The target was an acetyltransferase from Hyphomicrobiales. The site addressed by the binder, a nanobody, comprised a strand near the target's N-terminus and a neighbouring helix.

Target sequence: MPDEIRDNKAESRFEIDADGELAVAYYRREPGVMIFTHTETPYRLQGQGVASRLIRGALEAARAEGLKVVPRCSFVSAYMARHPEFNDLLA

Starting nanobody: QVQLVESGGGLVQPGGSLRLSCAASGFTISGFLMGWFRQDPGKEREFVAALSPYRDNIAYADSVKGRFTISRDNAKNTLYLQMNNPKPEDTAVYYCARSELLRVNEEAEKYDYWGQGTQVTVSS

Folding the sequences together gives this model.
């Protein structure tokens, strides 16, 4: 089943629902920029690539919106370091 | 507040064309999954087309593939449905809808805001 990633703008976070559990990536929006501030992955989902799929979807959404990215969350920073195809998004 | 206003409906001849518009306010459409659904009286809403913020993520119902085209104009904050070669079975009220999901989805319950609809009638 494809992952259902949401941009929950009311809570300022991307969400992925996997097996009834929710992993989230919080952000702040500034003009032309999305700042990733904190990522939470429920224990049951850790080690399954769920957070990586969430961050890839969030980065692709930021690209589609024409936004640059500031990875102030260590998970997002590490993800982007491993995935240079997203280096063009770095603010 | 979020609003979606459809327009451009009316009577069209089979084999003609019609373009529906959905003007959005209270949010920027480029950041959301946007969809078109249609409904006959007494039936559930039927998926027509969706366009998501993901690259190359567009879906069409099989019944409209090759005839209808979904698109958007971000400067006008407006979603479109170009209906080419309409058939009598395309007669319905057409609704524009928004979802927070990033990938296309054909289930109406996954959409959180809806317009009031615009009638399209394809003469037989």
């Amino acid at each position: 089943m494809p992952d259902e990633i949401r941009d929950n703008k009311a809570e300022s976070r991307f969400e992925i629902d996997a097996d009834g559990e929710l992993a989230v990536a919080y952000y702040r929006r500034e003009p032309g920029v999305m700042i990733f501030t904190h990522t939470e992955t429920p224990y049951r989902l850790q080690g399954q690539g769920v957070a990586s799929r969430l961050i890839r979807g969030a980065l692709e959404a930021a690209r589609a919106e024409g936004l640059k990215v500031v990875p102030r969350c260590s998970f997002v920073s590490a993800y982007m370091a491993r995935h240079p195809e997203f280096n063009d998004l770095l603010a | 507040q979020v609003q979606l206003v459809e327009s451009g409906g009316g009577l069209v001849q089979p084999g003609g064309s019609l373009r529906l518009s959905c003007a959005a306010s209270g949010f920027t459409i480029s950041g959301f999954l946007m969809g078109w659904f249609r409904q006959d009286p007494g039936k559930e809403r039927e998926f027509v087309a969706a366009l998501s913020p993901y690259r190359d993520n567009i879906a069409y119902a099989d019944s409209v593939k090759g005839r209808f085209t979904i698109s958007r104009d971000n400067a006008k904050n407006t979603l479109y449905l170009q209906m080419n070669n309409p058939k009598p079975e395309d007669t319905a009220v057409y609704y524009c809808a928004r979802s927070e999901l990033l990938r296309v989805n054909e289930e109406a319950e996954k959409y959180d805001y809806w317009g009031q609809g615009t009638q399209v009638t394809v003469s037989s």

Residues were numbered sequentially along each chain, without an antibody numbering scheme. Initially, the binder's CDR3 loop ran along the strand, CDR1 touched target Lys9, and CDR2 rested on the helix. All structures and outcomes were computed, and none was checked by experiment.

## Candidate 1: Leu102Ile

In CDR3, Leu102 made a backbone hydrogen bond with target Ile5 and packed against Ile5, Phe14 and Ala61. Its replacement by isoleucine came out ahead in the prediction and became the working design. Ile102 kept the bond and packed against Ile5 and Gly57, although binder Glu100 lost its salt bridge to target Arg6. A β-branched residue may have suited this strand-like pairing.

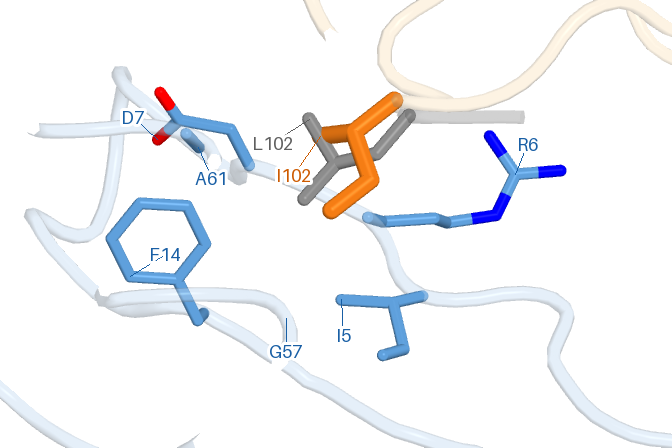
Leu102Ile near target Ile5, Phe14, Gly57 and Ala61, with the old side chain gray, the new one orange and target residues blue. Only one of the repeated predictions is pictured each time, with dashes for its possible hydrogen bonds; the text goes by what most predictions agree on, which may be fewer bonds.

## Candidate 2: Arg103Tyr, Glu107Arg and Lys110Arg

Within CDR3, Arg103 grazed target Asp3 and Glu60, Glu107 lay near the like-charged target Glu4, and Lys110 formed a salt bridge with Glu4. Together the edits were predicted to be advantageous, and all were carried forward. Tyr103 remained peripheral, Arg107 made no stable contact, and Arg110 both bridged and packed against Glu4. Binder Glu100 regained its salt bridge. Relief of charge repulsion plausibly contributed, but no edit was tested alone.

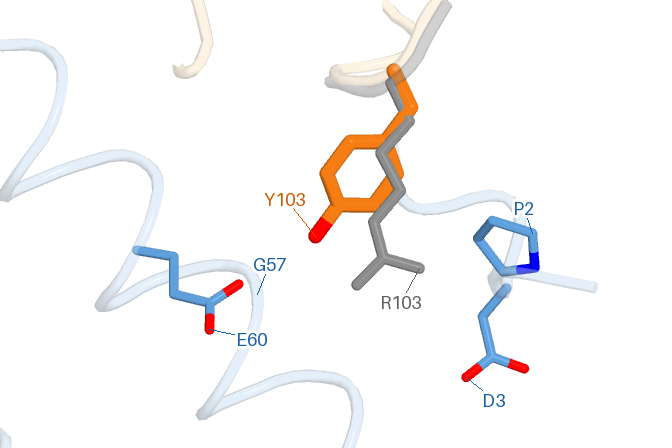
Arg103Tyr beside target Asp3, Gly57 and Glu60.

## Candidate 3: Phe32Glu

Phe32, in CDR1, lay against target Lys9. Glutamate here was expected to hurt. It formed a salt bridge with Lys9, but binder Gly31 lost its backbone hydrogen bond to that residue. An exposed charge pair was probably a poor exchange for a ring lying along the lysine's hydrocarbon chain.

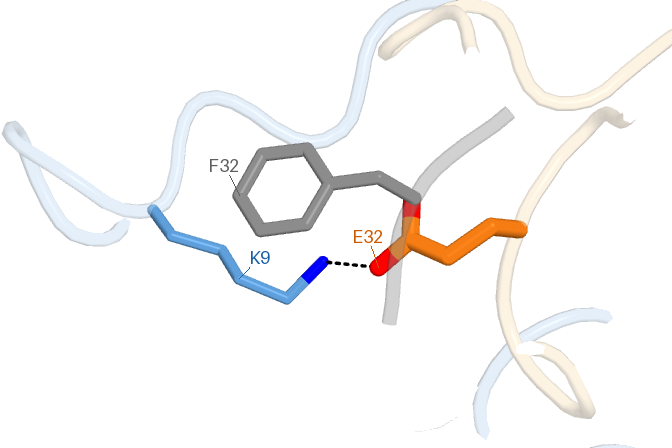
Phe32Glu beside target Lys9.

## Candidate 4: Glu100Asn

In CDR3, Glu100 packed against and formed a salt bridge with target Arg6, while its backbone bonded to Asp7. The asparagine candidate came out behind in the prediction. Packing and backbone bonding survived, which pointed to the lost charge pairing as the cause.

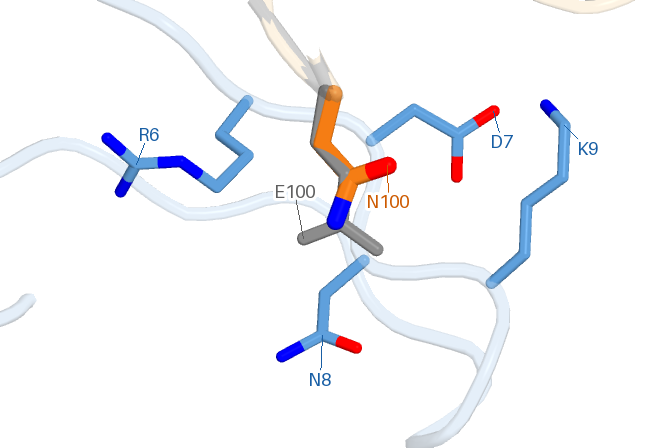
Glu100Asn near target Arg6 and Asp7.

## Candidate 5: Asn105Tyr

Asn105, also in CDR3, hydrogen-bonded to target Glu4. Tyrosine was predicted to be severely damaging. The complex could not be modelled reliably, perhaps because the ring was too bulky to take over a short polar contact.

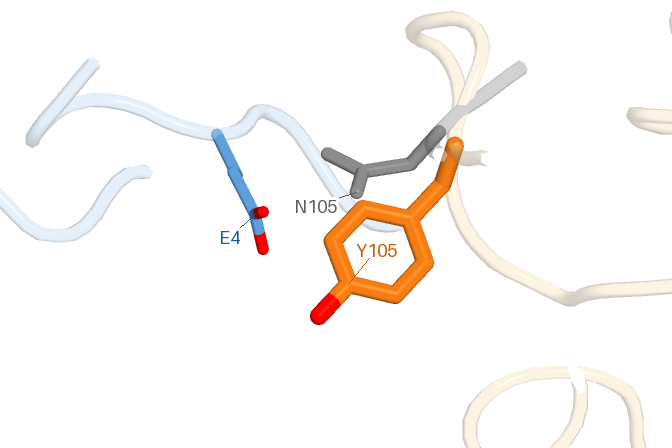
Asn105Tyr beside target Glu4.

## Candidate 6: Asn105Trp

Tryptophan next replaced the same partner of target Glu4. This candidate fell far behind in the prediction, with no dependable binding geometry. Both aromatic substitutions suggested that the position needed a compact hydrogen-bonding residue.

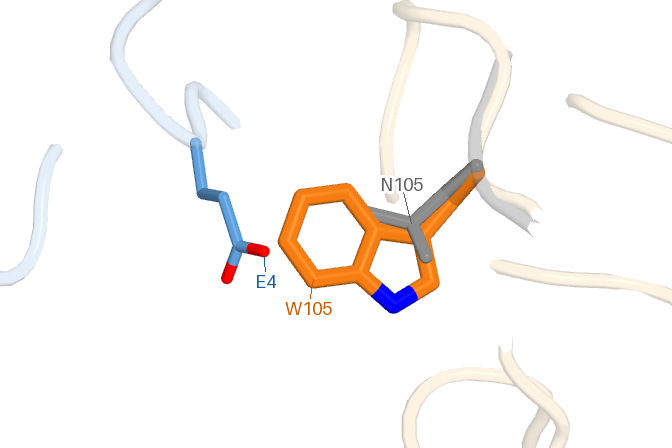
Asn105Trp laid onto the working design's pose, beside target Glu4.

## Candidate 7: Tyr54Phe

In CDR2, Tyr54 rested on Ala61 and Ala64 of the target helix. Removing its hydroxyl was predicted to be tolerated, with essentially no change, and the working design stood. Phe54 kept both contacts and reached Glu60, so the ring apparently sufficed. The bond from binder Gly31 to target Lys9 disappeared here too, suggesting that its loss alone cost little.

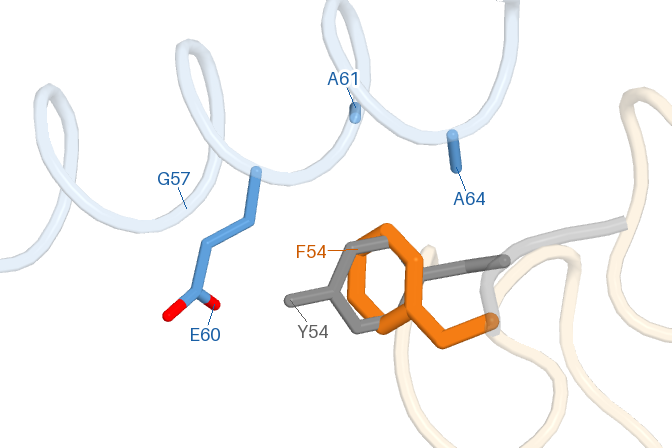
Tyr54Phe against target Glu60, Ala61 and Ala64.

## Candidate 8: Phe32Gly

This edit removed the binder ring that packed against target Lys9. It was expected to hurt greatly. Gly32 held no lasting contact, the nanobody shifted, and even the bond between binder Asn105 and target Glu4 was lost. The ring may therefore have helped orient the whole binder.

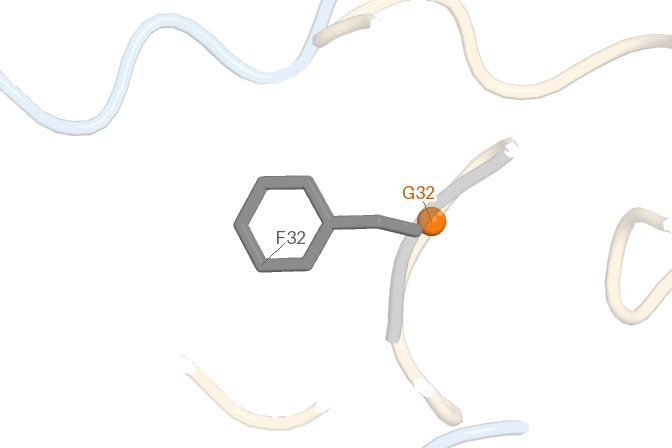
Phe32Gly, with the old binder laid onto the new pose and no target residue close enough to be drawn.

## Candidate 9: Ile102Trp

In the working design, Ile102 bonded to the backbone of target Ile5 and packed against Ile5, Asp7 and Gly57. The prediction placed the tryptophan candidate far behind. No credible complex emerged, probably because the space between strand and helix could not hold an indole ring.

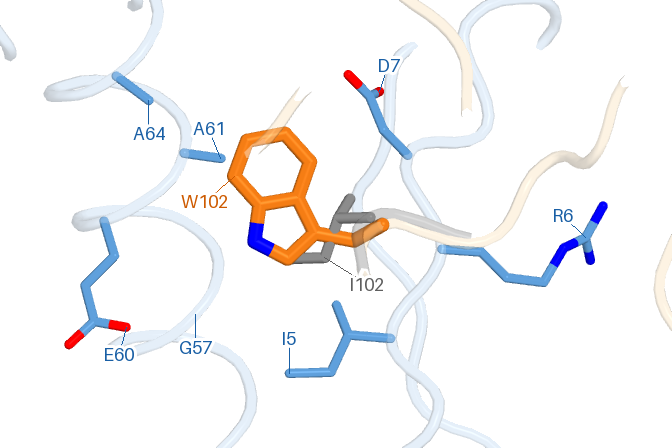
Ile102Trp laid onto the working design's pose, near target Ile5, Asp7, Gly57 and Ala61.

## Candidate 10: Leu101Ala

Leu101, in CDR3, packed against target Glu4 and Arg6. Shortening it to alanine was predicted to be highly damaging, and the binder's placement became uncertain. Leucine had likely covered the nonpolar stems of these charged side chains, which a methyl group could not do.

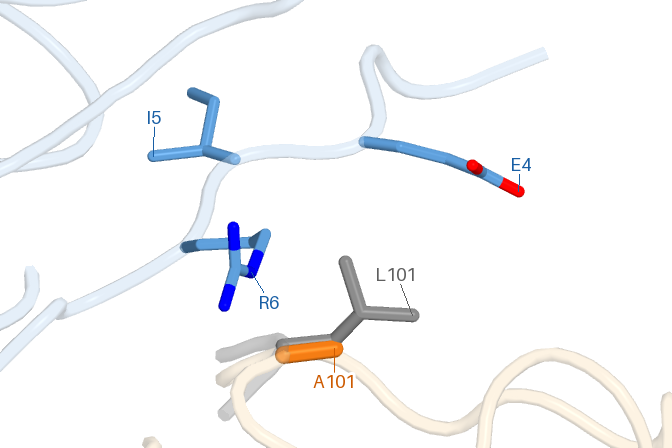
Leu101Ala laid onto the working design's pose, near target Glu4 and Arg6.

## Candidate 11: Leu101Pro, Asn105Glu and Arg110Leu

All three original binder residues touched target Glu4, and Leu101 also touched Arg6. The combination was expected to hurt badly and gave no reliable model. Proline could have distorted the paired backbone, while the other edits made the surroundings of Glu4 more negative, but their effects could not be separated.

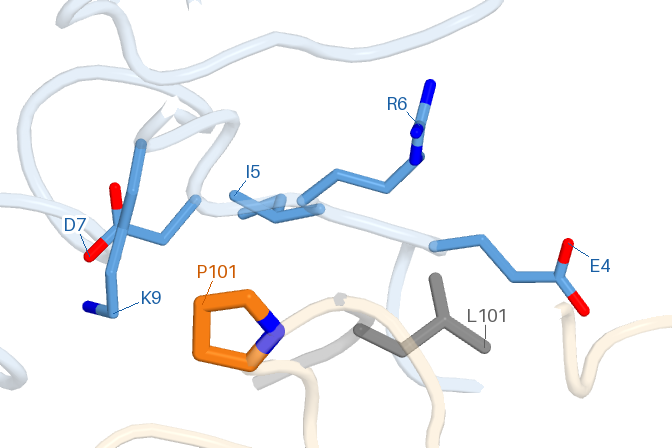
Leu101Pro laid onto the working design's pose, near target Glu4, Ile5 and Arg6.

## Candidate 12: Phe32Ile

Isoleucine replaced the binder's aromatic contact with target Lys9. It came out behind in the prediction. Ile32 only brushed the lysine, suggesting that hydrophobicity could not substitute for the reach and flat face of phenylalanine.

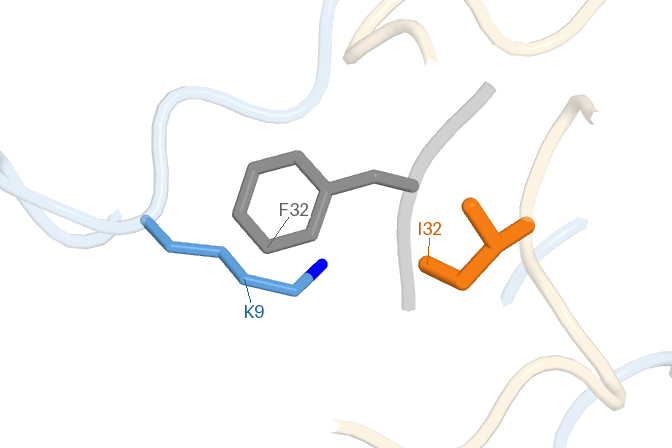
Phe32Ile beside target Lys9.

## Candidate 13: Leu101Asn, Ile102Phe and Tyr103Arg

Binder Leu101 and Ile102 packed along the target strand, whereas Tyr103 lightly touched target Asp3, Gly57 and Glu60. Changing them together was predicted to be very damaging, leaving no trustworthy pose. Lost nonpolar cover at 101 and crowding at 102 were both plausible causes.

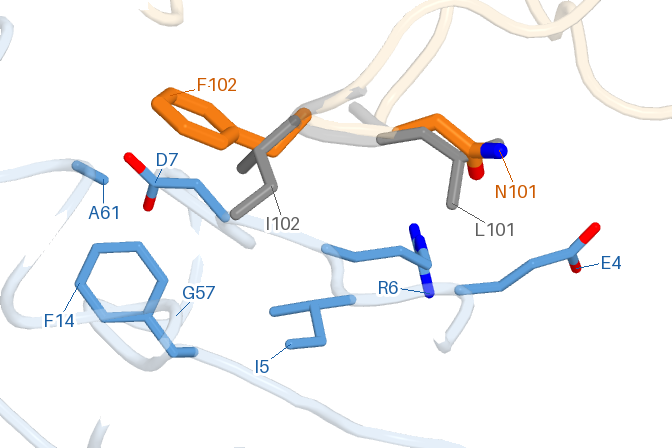
Ile102Phe and Leu101Asn laid onto the working design's pose, near target Glu4, Ile5, Arg6 and Phe14.

## Candidate 14: Asp56Gly

Asp56, in CDR2, had no persistent contact with the target. Glycine was expected to help greatly, and this candidate became the working design. Gly56 only grazed target Ala64, but binder Arg55 gained a backbone hydrogen bond with Ala64, while binder Tyr54 left Ala61. Glycine may have let the loop settle against the helix, and removing a negative charge near target Glu60 and Glu65 may also have mattered.

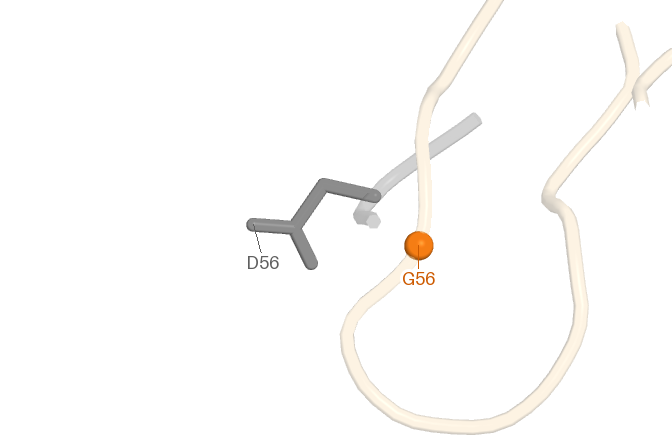
Asp56Gly, with no target residue close enough to be drawn.

## Candidate 15: Ile102Phe

Binder Ile102 now packed among target Ile5, Asp7, Phe14, Gly57 and Ala61, retaining its backbone bond. With phenylalanine as the sole edit, the candidate dropped far behind in the prediction. As with tryptophan, no convincing complex formed, consistent with a pocket too tight for aromatic rings.

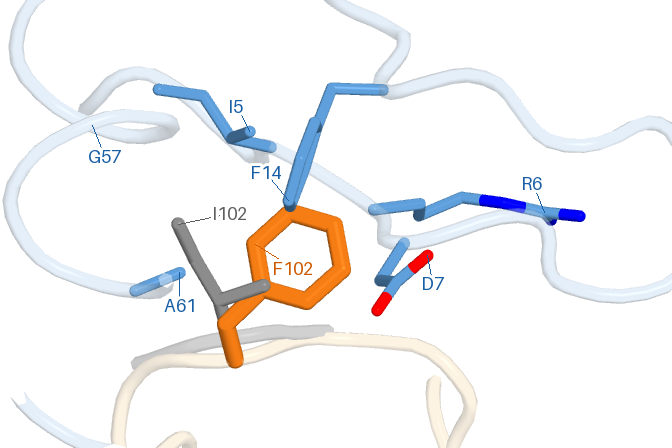
Ile102Phe laid onto the working design's pose, among target Ile5, Asp7, Phe14, Gly57 and Ala61.

## Candidate 16: Leu101Arg

Arginine replaced the binder leucine lying across target Glu4 and Arg6. Severe damage was predicted, and the binding arrangement was left unresolved. Any attraction to Glu4 was presumably outweighed by repulsion from Arg6 or by the loss of compact nonpolar packing.

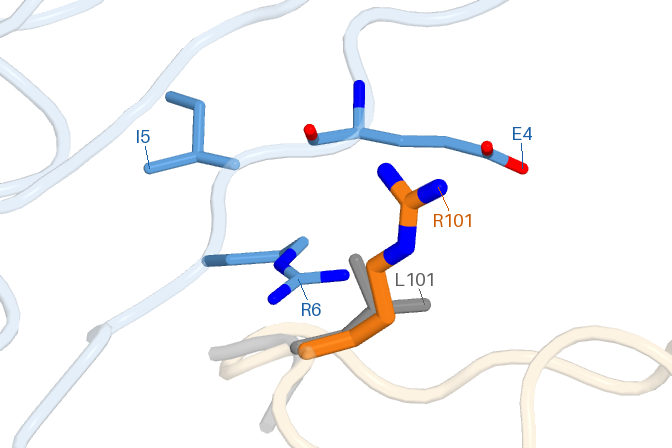
Leu101Arg laid onto the working design's pose, near target Glu4 and Arg6.

## Candidate 17: Phe32Leu, Arg55Leu and Ile102Leu

Binder Phe32 packed against target Lys9, Arg55 bonded to the backbone of target Ala64, and Ile102 sat between strand and helix. The triple edit came out far behind in the prediction. Leu32 scarcely reached Lys9, Leu55 lost its hold on the helix, and Leu102 kept its contacts except Asp7. Binder Tyr54 regained Ala61 but lost its packing and hydrogen bond with target Glu65. The losses may have accumulated, as none was isolated.

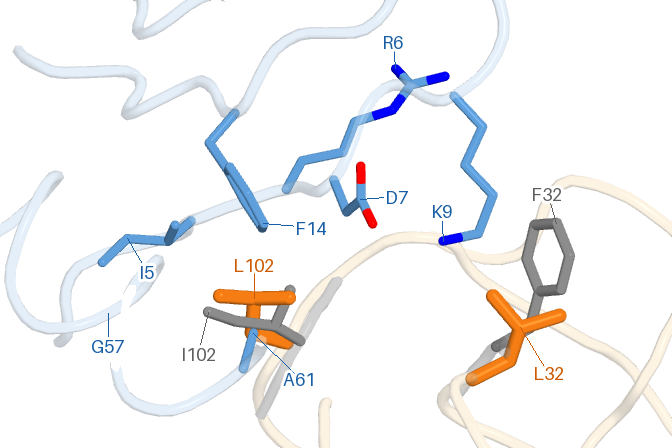
Ile102Leu and Phe32Leu near target Ile5, Asp7, Lys9, Phe14 and Ala61.

## The final design and the target's preferences

Candidate 14 was the best overall, carrying Asp56Gly, Leu102Ile, Arg103Tyr, Glu107Arg and Lys110Arg. Its interface was modelled with confidence, and it came out far ahead of the starting nanobody in the prediction.

Final sequence: QVQLVESGGGLVQPGGSLRLSCAASGFTISGFLMGWFRQDPGKEREFVAALSPYRGNIAYADSVKGRFTISRDNAKNTLYLQMNNPKPEDTAVYYCARSELIYVNERAERYDYWGQGTQVTVSS

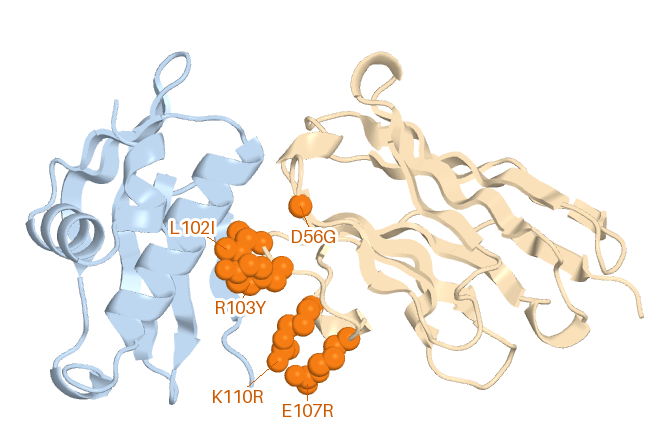
The final complex, with the target pale blue, the binder pale orange and side chains that differ from the start as orange spheres.

The predictions favored a CDR3 paired with the target strand through the backbone at binder positions 100 and 102. Its preferred side chains were an acid at 100 for target Arg6, leucine at 101 across Glu4 and Arg6, and isoleucine at 102 between strand and helix. Target Glu4 was well served by a small hydrogen-bond donor at 105 and a positive charge at 110, probably with no acid at 107. Outside CDR3, the models favored phenylalanine at 32 against target Lys9, a ring at 54 on the helix, and glycine at 56, with the backbone of 55 bonded to target Ala64. They disfavored aromatic bulk at 102 or 105, a shortened or positively charged residue at 101, and loss of either the charge at 100 or the ring at 32.